Substitutions in a 66-residue minibinder against a Panacea domain protein

The target is an antitoxin SocA-like Panacea domain-containing protein from Spongiibacter (possibly one domain of it): MTTFQDVSAYILHLADRAGIQVSNLKLQKLVYYCQGFSLGVTGKPLFDEEIVAWEHGPVVEPLYHQYKQFGKSPIPAPSIFQFNEDVFDDIQQDLIADVVNVFGREGAWSLREMTHKETTWLAHSADGKSGDGTVITKEELATFFRGNMPDQDYFDSFVQSANSITPENLVQIPDAISTAEDFVAWLKKA
The binder, a minibinder, starts as: MSRLMRLMSRRNAEEIVKSYYEIIKPKQMEEAGGESDVTLFVDAEPLEAMREFLKKYEEEEEEERR

The two are predicted to dock like this:
């Protein structure tokens, strides 16, 4: 299990390489999207700490306090000795990089406004303007980020098909196919 | 949101297809009594649907590169 410190350090590293400035508020939103998409895409969290619904959107509370001293100012990039990207597998590294590439150039307030329109935060706000401080569960995050993928119908269909294979129209998988990666590559060639 | 959804959907599409394989392989090995030399099969209809699913995101990736 990676940590929220691992995720935040990697975000700050990638943002620095891309020339993107990251404040504490922006970092909270980027970490939130990383966790949400990890849960939606892979079913696995990047960290165990809970995300809570604050006034300015979803927050990992201990992460907020770690960078509180910078206020609204950009957080400095970590040195190469302060993080280890090898704690992430290839999918996790790509996911975090994609979040930074897509959301990282948004302003912190713009990201805050985006989270205020999402059911994850809205379910924890009576007035749609202030969070109630309660936990946005990993189940809520997984459901929201999975349900906002355009191919949920394909996912459900494939899982159901895999559980009930029938003998009528079978195709032999070539013996050379020994891994899931080989299976995907084989389908792409055909 | 739409850009990230497309990028994550391409990666998600491959993970979904990988998950299908990871479900059928142990089930078919178990049905064959745990033999090491087991020929694996897939239903033709879901196979074609998976091909079209993967192809769809390859075409969208090409359009975004333009």
């Amino acid at each position: 299990m990676t940590t929220f410190q691992d995720v935040s350090a990697y975000i700050l590293h990638l943002a620095d390489r891309a020339g993107i400035q990251v404040s504490n508020l922006k970092l909270q939103k980027l970490v939130y999207y990383c966790q949400g998409f990890s849960l939606g895409v892979t079913g696995k969290p990047l960290f165990d700490e809970e995300i809570v619904a604050w006034e300015h959107g979803p927050v990992v509370e201990p992460l907020y306090h770690q960078y509180k001293q910078f206020g609204k100012s950009p957080i400095p990039a970590p040195s190469i000795f302060q993080f280890n990207e090898d704690v992430f597998d290839d999918i996790q590294q790509d996911l975090i990089a994609d979040v930074v590439n897509v959301f990282g150039r948004e302003g912190a307030w713009s990201l805050r406004e985006m989270t205020h329109k999402e059911t994850t935060w809205l379910a924890h706000s009576a007035d749609g303007k202030s969070g109630d401080g309660t936990v946005i569960t990993k189940e809520e995050l997984a459901t929201f980020f999975r349900g906002n993928m355009p191919d949920q119908d394909y996912f459900d269909s494939f899982v159901q098909s895999a559980n009930s294979i029938t003998p009528e129209n079978l195709v032999q998988i070539p013996d050379a196919i020994s891994t899931a990666e080989d299976f995907v590559a084989w389908l792409k060639k055909a | 949101m739409s850009r990230l959804m497309r990028l994550m959907s391409r990666r998600n599409a491959e993970e979904i297809v990988k998950s299908y394989y990871e479900i059928i392989k142990p089930k078919q090995m178990e049905e064959a009594g745990g033999e090491s030399d087991v020929t694996l099969f897939v239903d033709a209809e879901p196979l074609e649907a998976m091909r079209e699913f993967l192809k769809k995101y390859e075409e969208e990736e090409e359009e975004e590169r333009r």

The structures and binding effects discussed here are all computed predictions; nothing has been measured.

The site is mostly helical and rather greasy. At one end sit the target's Phe37, Leu95, Val102, Phe103, Met114 and Phe144; further along come Tyr154, Phe155, Phe158 and Phe183, then Trp186 and Leu187. Charged target residues are scattered around these: Glu106, Asp98, Glu181 and Lys188. A target strand, Leu170 to Gln172, lies at one edge.

The binder lays two helices across this surface. Helix 1 runs from about Leu4 to Lys27, helix 2 from Ala44 onward, and a short strand around Phe41 and Val42 pairs with the target's strand. Each candidate below is compared with the template, meaning the best design so far.

1. The first candidate is K18Q, in helix 1. When K18Q is introduced into the template, predicted binding to the target is left essentially unchanged, so the template stays. Lys18 lies against the target's Ala180, Glu181 and Val184 and forms a salt bridge with Glu181. Gln18 has no charge, so the salt bridge goes, but it still rests on Ala180 and Val184. Those remaining contacts may be enough to offset the loss.

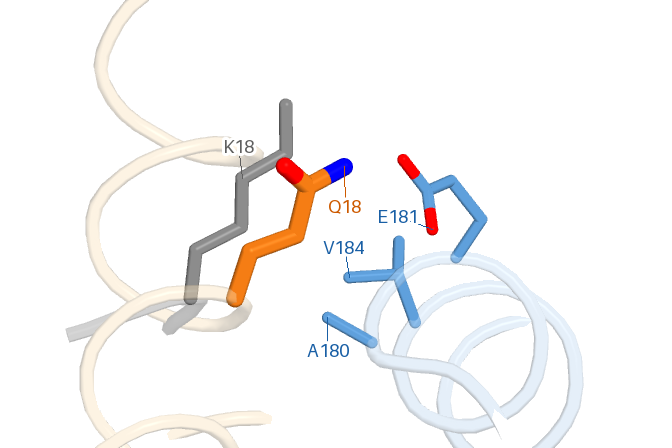
K18Q in close-up, with the old side chain gray, the new one orange, and the target's Ala180, Glu181 and Val184 blue. Throughout, dashed lines are the polar contacts of just the one model drawn; the discussion ignores those that don't recur across predictions.

2. Next is E15R/K27Q/E58D. Once these three are in the sequence, affinity is predicted to be higher, and this becomes the template. Glu15 has no lasting contact, while Arg15 lies against the target's Ile91. Lys27 gives up a hydrogen bond to the backbone of Asn163, and Gln27 makes only slight contact there. Asp58 forms a salt bridge with Lys188, which Glu58 only grazes. That opposite-charge pairing is a plausible contributor, but the three substitutions are not separated.

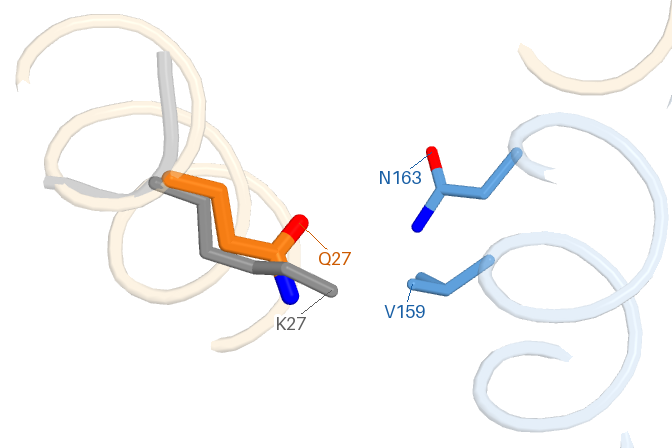
K27Q in close-up, with the old binder laid onto the new pose and the target's Val159 and Asn163 drawn.

3. M1Q changes the first residue, in the loop before helix 1. Following M1Q, the complex with the target is predicted to be equally stable, and the template is kept. Met1 touches the target's Tyr33, Phe37, Glu118, Phe144 and Phe145; Gln1 keeps none of these and sits against Met114 instead. Met5 picks up Phe144, which may make up for part of the loss.

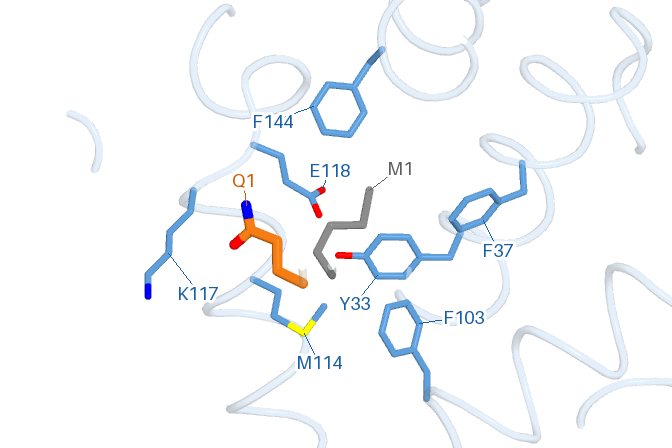
M1Q in close-up, with the target's Tyr33, Phe37, Phe103, Met114, Lys117, Glu118 and Phe144 drawn.

4. P46L is near the start of helix 2. For binding to the target, P46L is predicted to be strongly beneficial, and it is carried forward. Pro46 touches the target's Phe158; Leu46 reaches both Phe155 and Phe158. A larger greasy side chain suits this aromatic patch, which probably helps. Elsewhere, Leu4 gains Glu106 and Met114, while Met1 lets go of Tyr33, Phe144 and Phe145.

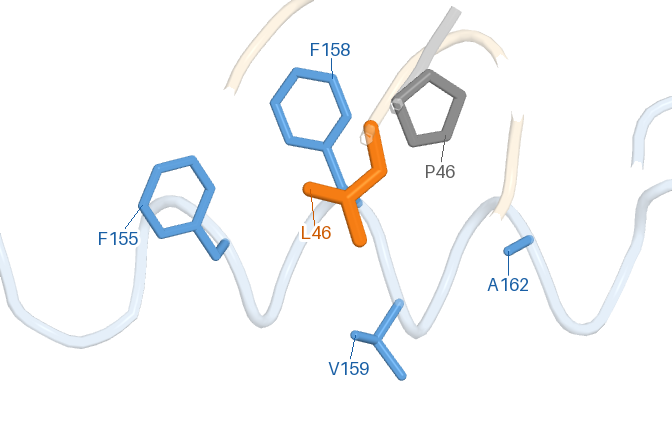
P46L in close-up, with the target's Phe155, Phe158, Val159 and Ala162 drawn.

5. F41A/R51Y/F53M touches the strand and helix 2. Against the target, this variant is predicted to perform worse than the template, which stays. Phe41 covers Leu170, Val171 and Gln172 of the target, and Ala41 keeps only Leu170. Tyr51 holds the same two neighbours as Arg51, Leu187 and Ala190. Phe53 sits firmly against Pro150 and Phe155, where Met53 has only light contact. The loss of two aromatic side chains is a likely cause, though their shares can't be told apart.

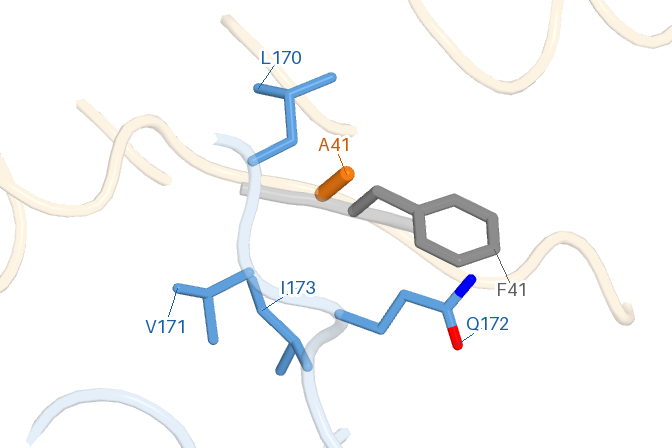
F41A in close-up, with the target's Leu170, Val171, Gln172 and Ile173 drawn.

6. I16W sits midway along helix 1. When I16W is introduced into the template, predicted binding to the target is weakened, and the change is dropped. Ile16 touches only Phe155 of the target. Trp16 adds Met149, Pro150 and Tyr154, plus a hydrogen bond to the backbone of Pro150. Yet Leu46 and Met50 both lose Phe155. The bulky ring may be crowding its neighbours, so that its own extra contacts don't pay.

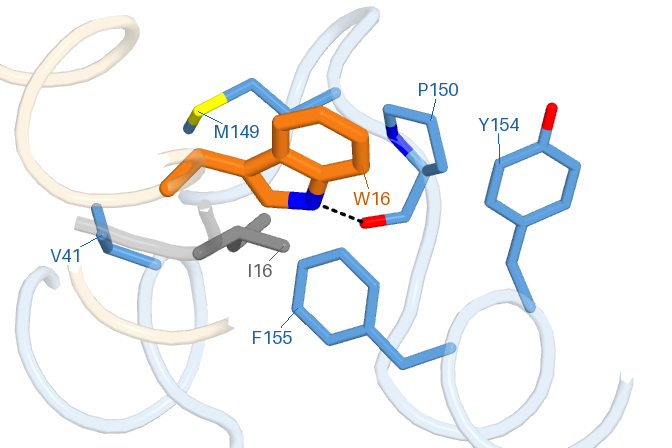
I16W in close-up, with the target's Val41, Met149, Pro150, Tyr154 and Phe155 drawn.

7. L4V/R51Q/D58E is another triple. Once it is in the sequence, affinity is predicted to be much lower, so the template is unchanged. Leu4 touches the target's Val102, Phe103, Glu106 and Met114; the smaller Val4 keeps only the first two. Gln51 loses Ala190 but holds Leu187. Glu58 keeps the salt bridge with Lys188, so losing that pairing isn't the explanation. Arg15 also loses its salt bridge with Asp94. The shorter reach at position 4 may contribute, but nothing here isolates it.

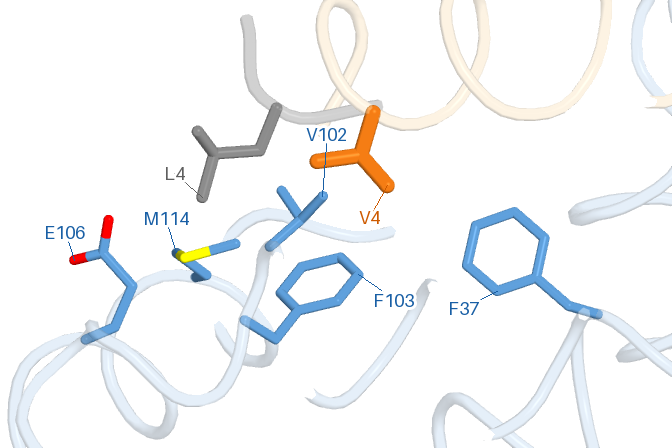
L4V in close-up, with the target's Phe37, Val102, Phe103, Glu106 and Met114 drawn.

8. L4Y/Y21N/R51W changes both helices. Following these substitutions, the complex with the target is predicted to be much less stable, and the template stays. In the template, Leu4 has the four neighbours just described, Tyr21 lies against Ile177, Thr179, Ala180 and Phe183, and Arg51 touches Leu187 and Ala190. The variant's modelled pose is too uncertain to read new contacts from, so the cause stays open. Asn21 is smaller and more polar than the tyrosine it replaces, which is one possible factor.

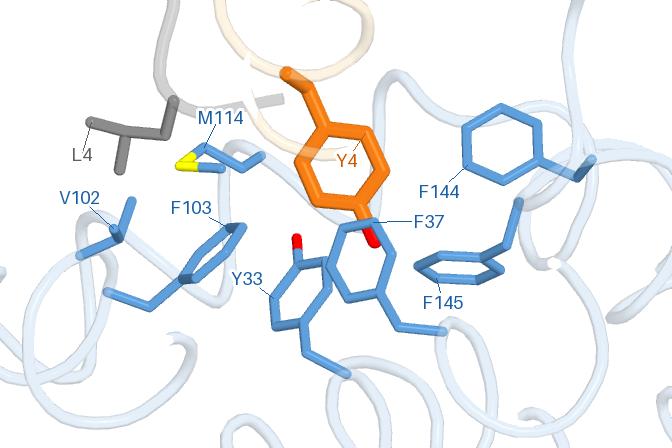
L4Y in close-up, with the variant laid onto the earlier design's pose and the target's Tyr33, Phe37, Val102, Phe103, Met114, Phe144 and Phe145 drawn.

9. L7E/A49E puts one glutamate in each helix. For binding to the target, L7E/A49E is predicted to be beneficial, and the pair joins the template. Leu7 only brushes the target's Val102, while Glu7 settles against it. Position 49 touches Phe158 before and after. Met1 and Met5 gain Asn148 and Asn12 gains Pro150, but Arg15 loses Asp94 and Leu95. These mixed shifts don't clearly explain the gain, and the two substitutions are never tested apart.

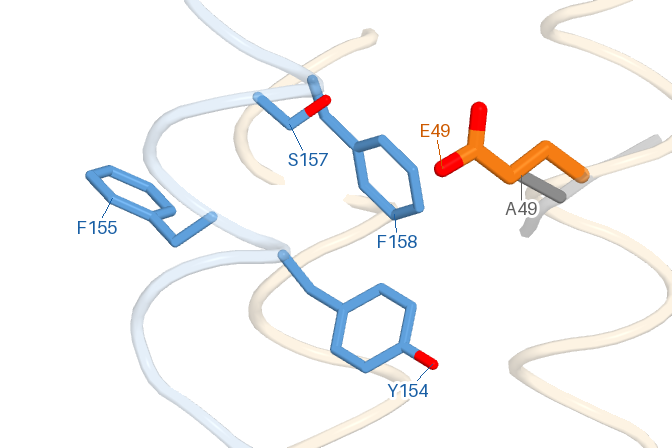
A49E in close-up, with the target's Tyr154, Phe155, Ser157 and Phe158 drawn.

10. M1Y/F53L/D58S comes next. Against the target, this variant is predicted to perform far worse than the template, which is retained. Tyr1 makes only passing contact with Glu118, Phe144 and Asn148. Leu53 gives up Pro150, keeps Tyr154 and adds Asp151 and Phe158. Ser58 has no charge, so the salt bridge between Asp58 and the target's Lys188 is gone. That loss is a reasonable suspect, but not a proven one in a triple.

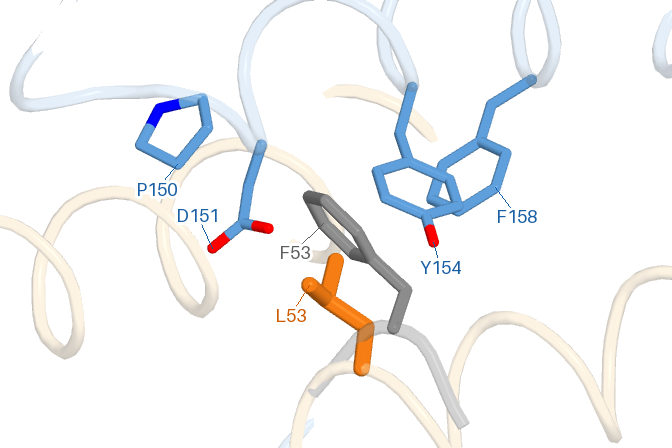
F53L in close-up, with the target's Pro150, Asp151, Tyr154 and Phe158 drawn.

11. N12P/Y20F alters two helix 1 positions. When N12P/Y20F is introduced into the template, predicted binding to the target is weakened, and neither is kept. Asn12 touches the target's Met149 and Pro150; Pro12 keeps only Pro150. Tyr20 has no lasting contact, whereas Phe20 meets Phe158, Val159, Ala162 and Phe183. Arg15 even regains its salt bridge with Asp94. On contacts alone this looks like a fair trade, so they don't explain the drop.

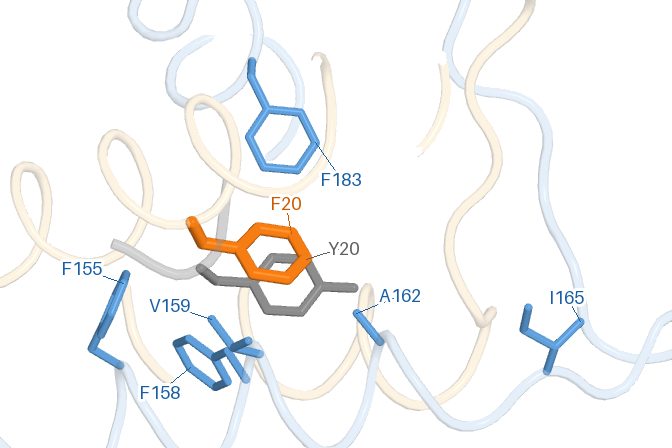
Y20F in close-up, with the target's Phe155, Phe158, Val159, Ala162, Ile165 and Phe183 drawn.

12. L40R stands alone, in the loop just before the binder's strand. Once L40R is in the sequence, affinity is predicted to be lower, and the template stays. The backbone pairing with the target's Ile173 survives. What changes is the side chain: Leu40 rests on Ile173, while Arg40 leaves it and hydrogen-bonds to the backbone of Pro174 and Ile177. A charged group probably suits this spot less well than a greasy one, even with new hydrogen bonds.

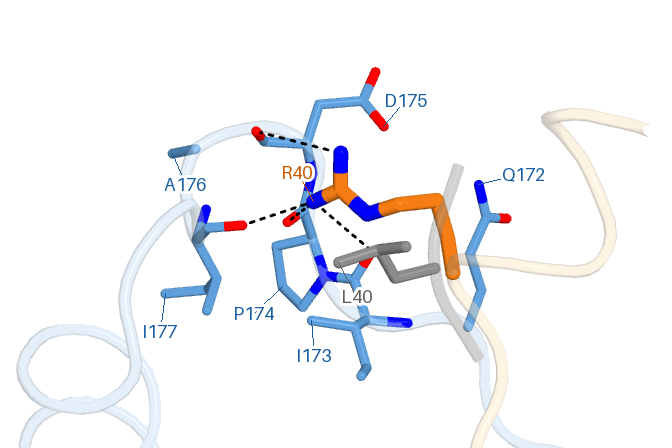
L40R in close-up, with the target's Gln172, Ile173, Pro174, Asp175, Ala176 and Ile177 drawn.

13. L4I/K18R/R51W returns to three positions seen before. Following these substitutions, the complex with the target is predicted to be less stable, so they are not kept. Ile4 loses Val102 but holds Phe103, Glu106 and Met114. Arg18 keeps its neighbours yet loses the salt bridge with Glu181, a loss that K18Q tolerates in the first candidate. Trp51 swaps Leu187 for Ala190. No single contact accounts for the result.

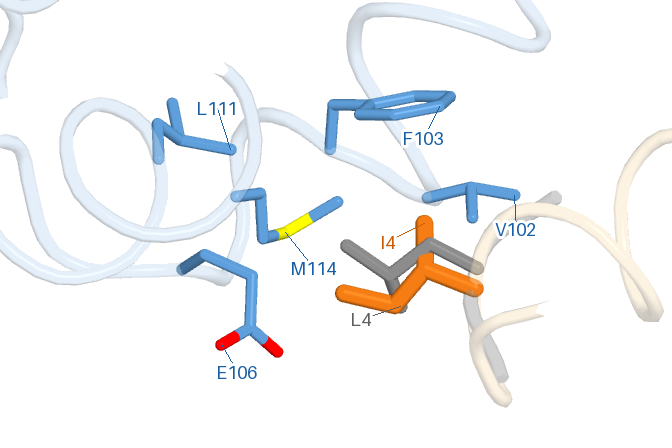
L4I in close-up, with the target's Val102, Phe103, Glu106, Leu111 and Met114 drawn.

14. L40M/F53G/L54D spans the loop and helix 2. For binding to the target, this triple is predicted to be severely harmful, and the template is untouched. In the template, Leu40 rests on Ile173, Phe53 on Pro150 and Tyr154, and Leu54 on Leu187. The variant's predicted placement is too unsure for its contacts to be read. Still, Gly53 has no side chain and Asp54 puts a charge where a greasy group faces a leucine, so lost hydrophobic contact is a sensible guess.

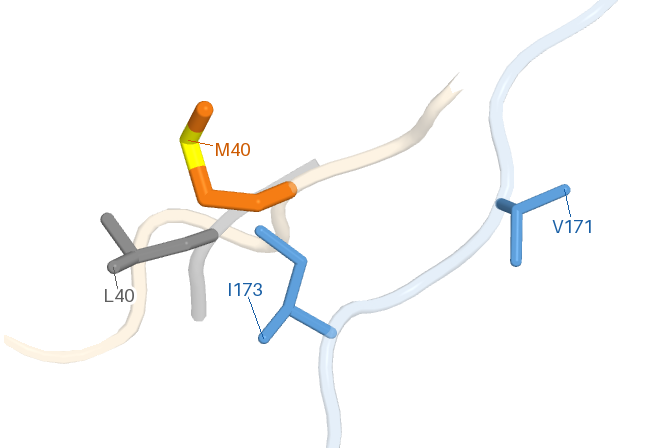
L40M in close-up, with the variant laid onto the earlier design's pose and the target's Val171 and Ile173 drawn.

15. I16W appears again, now on a template that carries L7E/A49E. Against the target, the I16W variant is predicted to perform worse than the template, which stays. Ile16 touches Pro150 and Phe155; Trp16 keeps both and adds Met149. Meanwhile Met1 and Met5 lose Asn148, and Arg3 loses its salt bridge with Glu106. As before, the larger side chain gains contacts of its own without a net benefit, perhaps because of its size.

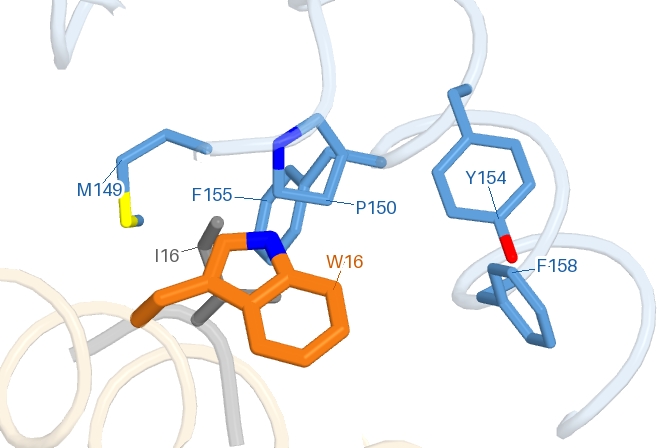
I16W in close-up, with the target's Met149, Pro150, Tyr154, Phe155 and Phe158 drawn.

16. L4P tests position 4 by itself. When L4P is introduced into the template, predicted binding to the target is left essentially unchanged, and the template is kept. Pro4 loses Val102 but stays against Phe103, Glu106 and Met114. Arg3 drops its salt bridge with Glu106, while Arg15 forms one with Asp94. Proline is still nonpolar, and the greasy contacts it retains may be enough here.

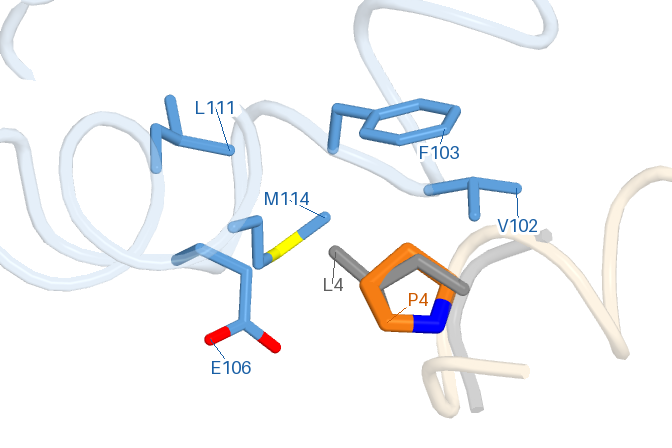
L4P in close-up, with the target's Val102, Phe103, Glu106, Leu111 and Met114 drawn.

17. S9Q is on helix 1, near the target's Asn148 to Pro150 loop. Once S9Q is in the sequence, affinity is predicted to be unchanged, so the template stays. Ser9 makes only light contact with that loop. The longer Gln9 lies against Met149 and Pro150 and hydrogen-bonds to the backbone of Asn148. Met5 loses Phe145 in the same model, which may cancel some of the gain.

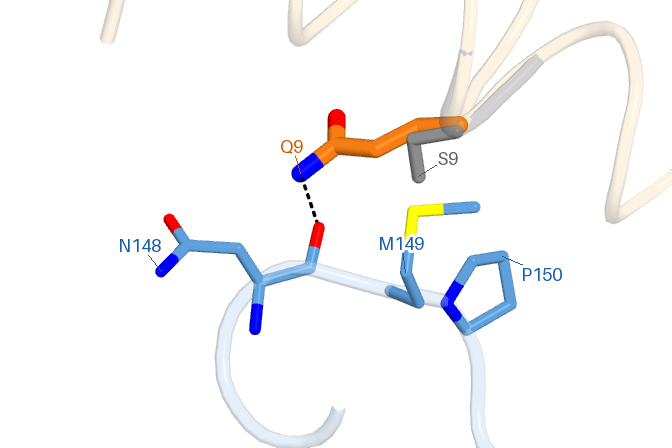
S9Q in close-up, with the target's Asn148, Met149 and Pro150 drawn.

18. M1A/E7H/L40R is the last candidate. Following these substitutions, the complex with the target is predicted to be less stable, and the template stands. Ala1 trades Asn148 for Met114, and His7 still touches Val102. Arg40 keeps the backbone pairing and, this time, its contact with Ile173, while again hydrogen-bonding to the backbone of Pro174 and Ile177. L40R is also unfavorable alone, so it probably contributes here, though the other two aren't cleared.

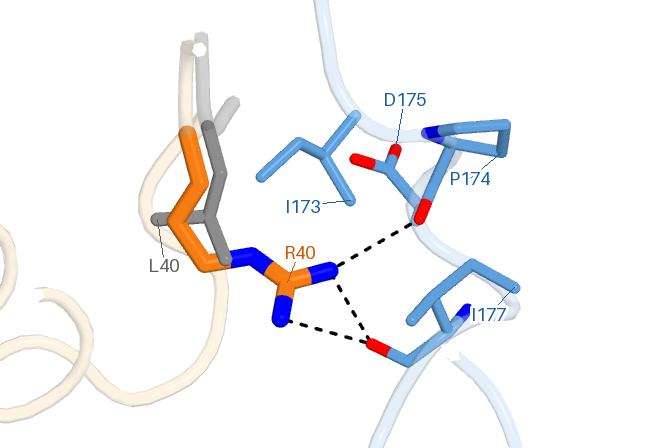
L40R in close-up, with the target's Ile173, Pro174, Asp175 and Ile177 drawn.

The best design overall is therefore the one from the ninth candidate, carrying E15R/K27Q/E58D, P46L and L7E/A49E. It is predicted to bind far better than the starting design: MSRLMREMSRRNAERIVKSYYEIIKPQQMEEAGGESDVTLFVDAELLEEMREFLKKYDEEEEEERR

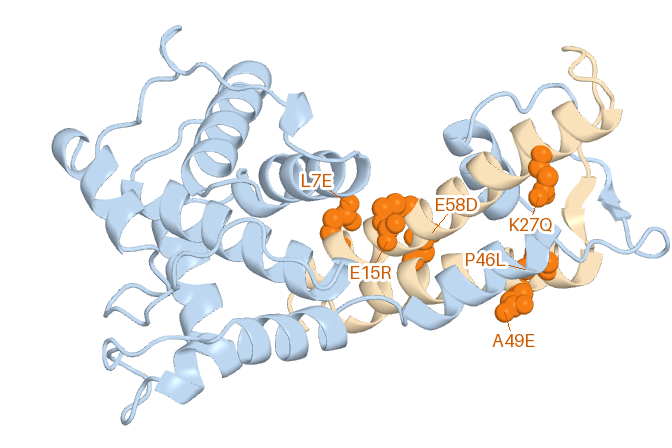
The whole final complex, with the target pale blue, the binder pale orange, and the side chains that differ from the start shown as orange spheres.

So what does this target want from a binder, as far as the predictions go?

Mostly, greasy side chains of the right size. Position 46 gives the clearest lesson: leucine, facing Phe158, is strongly favored over proline. Position 16 favors isoleucine, since tryptophan is worse both times it is tried alone. Position 40 favors leucine against Ile173, and arginine is best avoided there. Phe41, Phe53 and Tyr21 look worth keeping, but each was replaced only alongside other changes, so that advice is tentative. Met5, Met8, Val17, Leu47 and Met50 fill much of the remaining greasy surface and were never varied.

Charge matters in places. Asp58 pairs with the target's Lys188, as does Glu14, and Arg11 pairs with Asp98. An acid at 58 seems sensible, though no single substitution proves it. Lys18 pairs with Glu181, but glutamine does about as well, so that salt bridge looks dispensable. Glutamates at 7 and 49 are favored as a pair, for reasons the contacts don't reveal.

Some positions are forgiving. Gln1, Pro4 and Gln9 each leave the prediction about where it was. Other residues at 1 and 4 appear only in losing combinations, as does every replacement of Arg51, so none of those can be blamed individually.

The thing to avoid is judging a substitution by its new contacts alone. Trp16 and Arg40 both gain interactions and are still predicted to bind less well.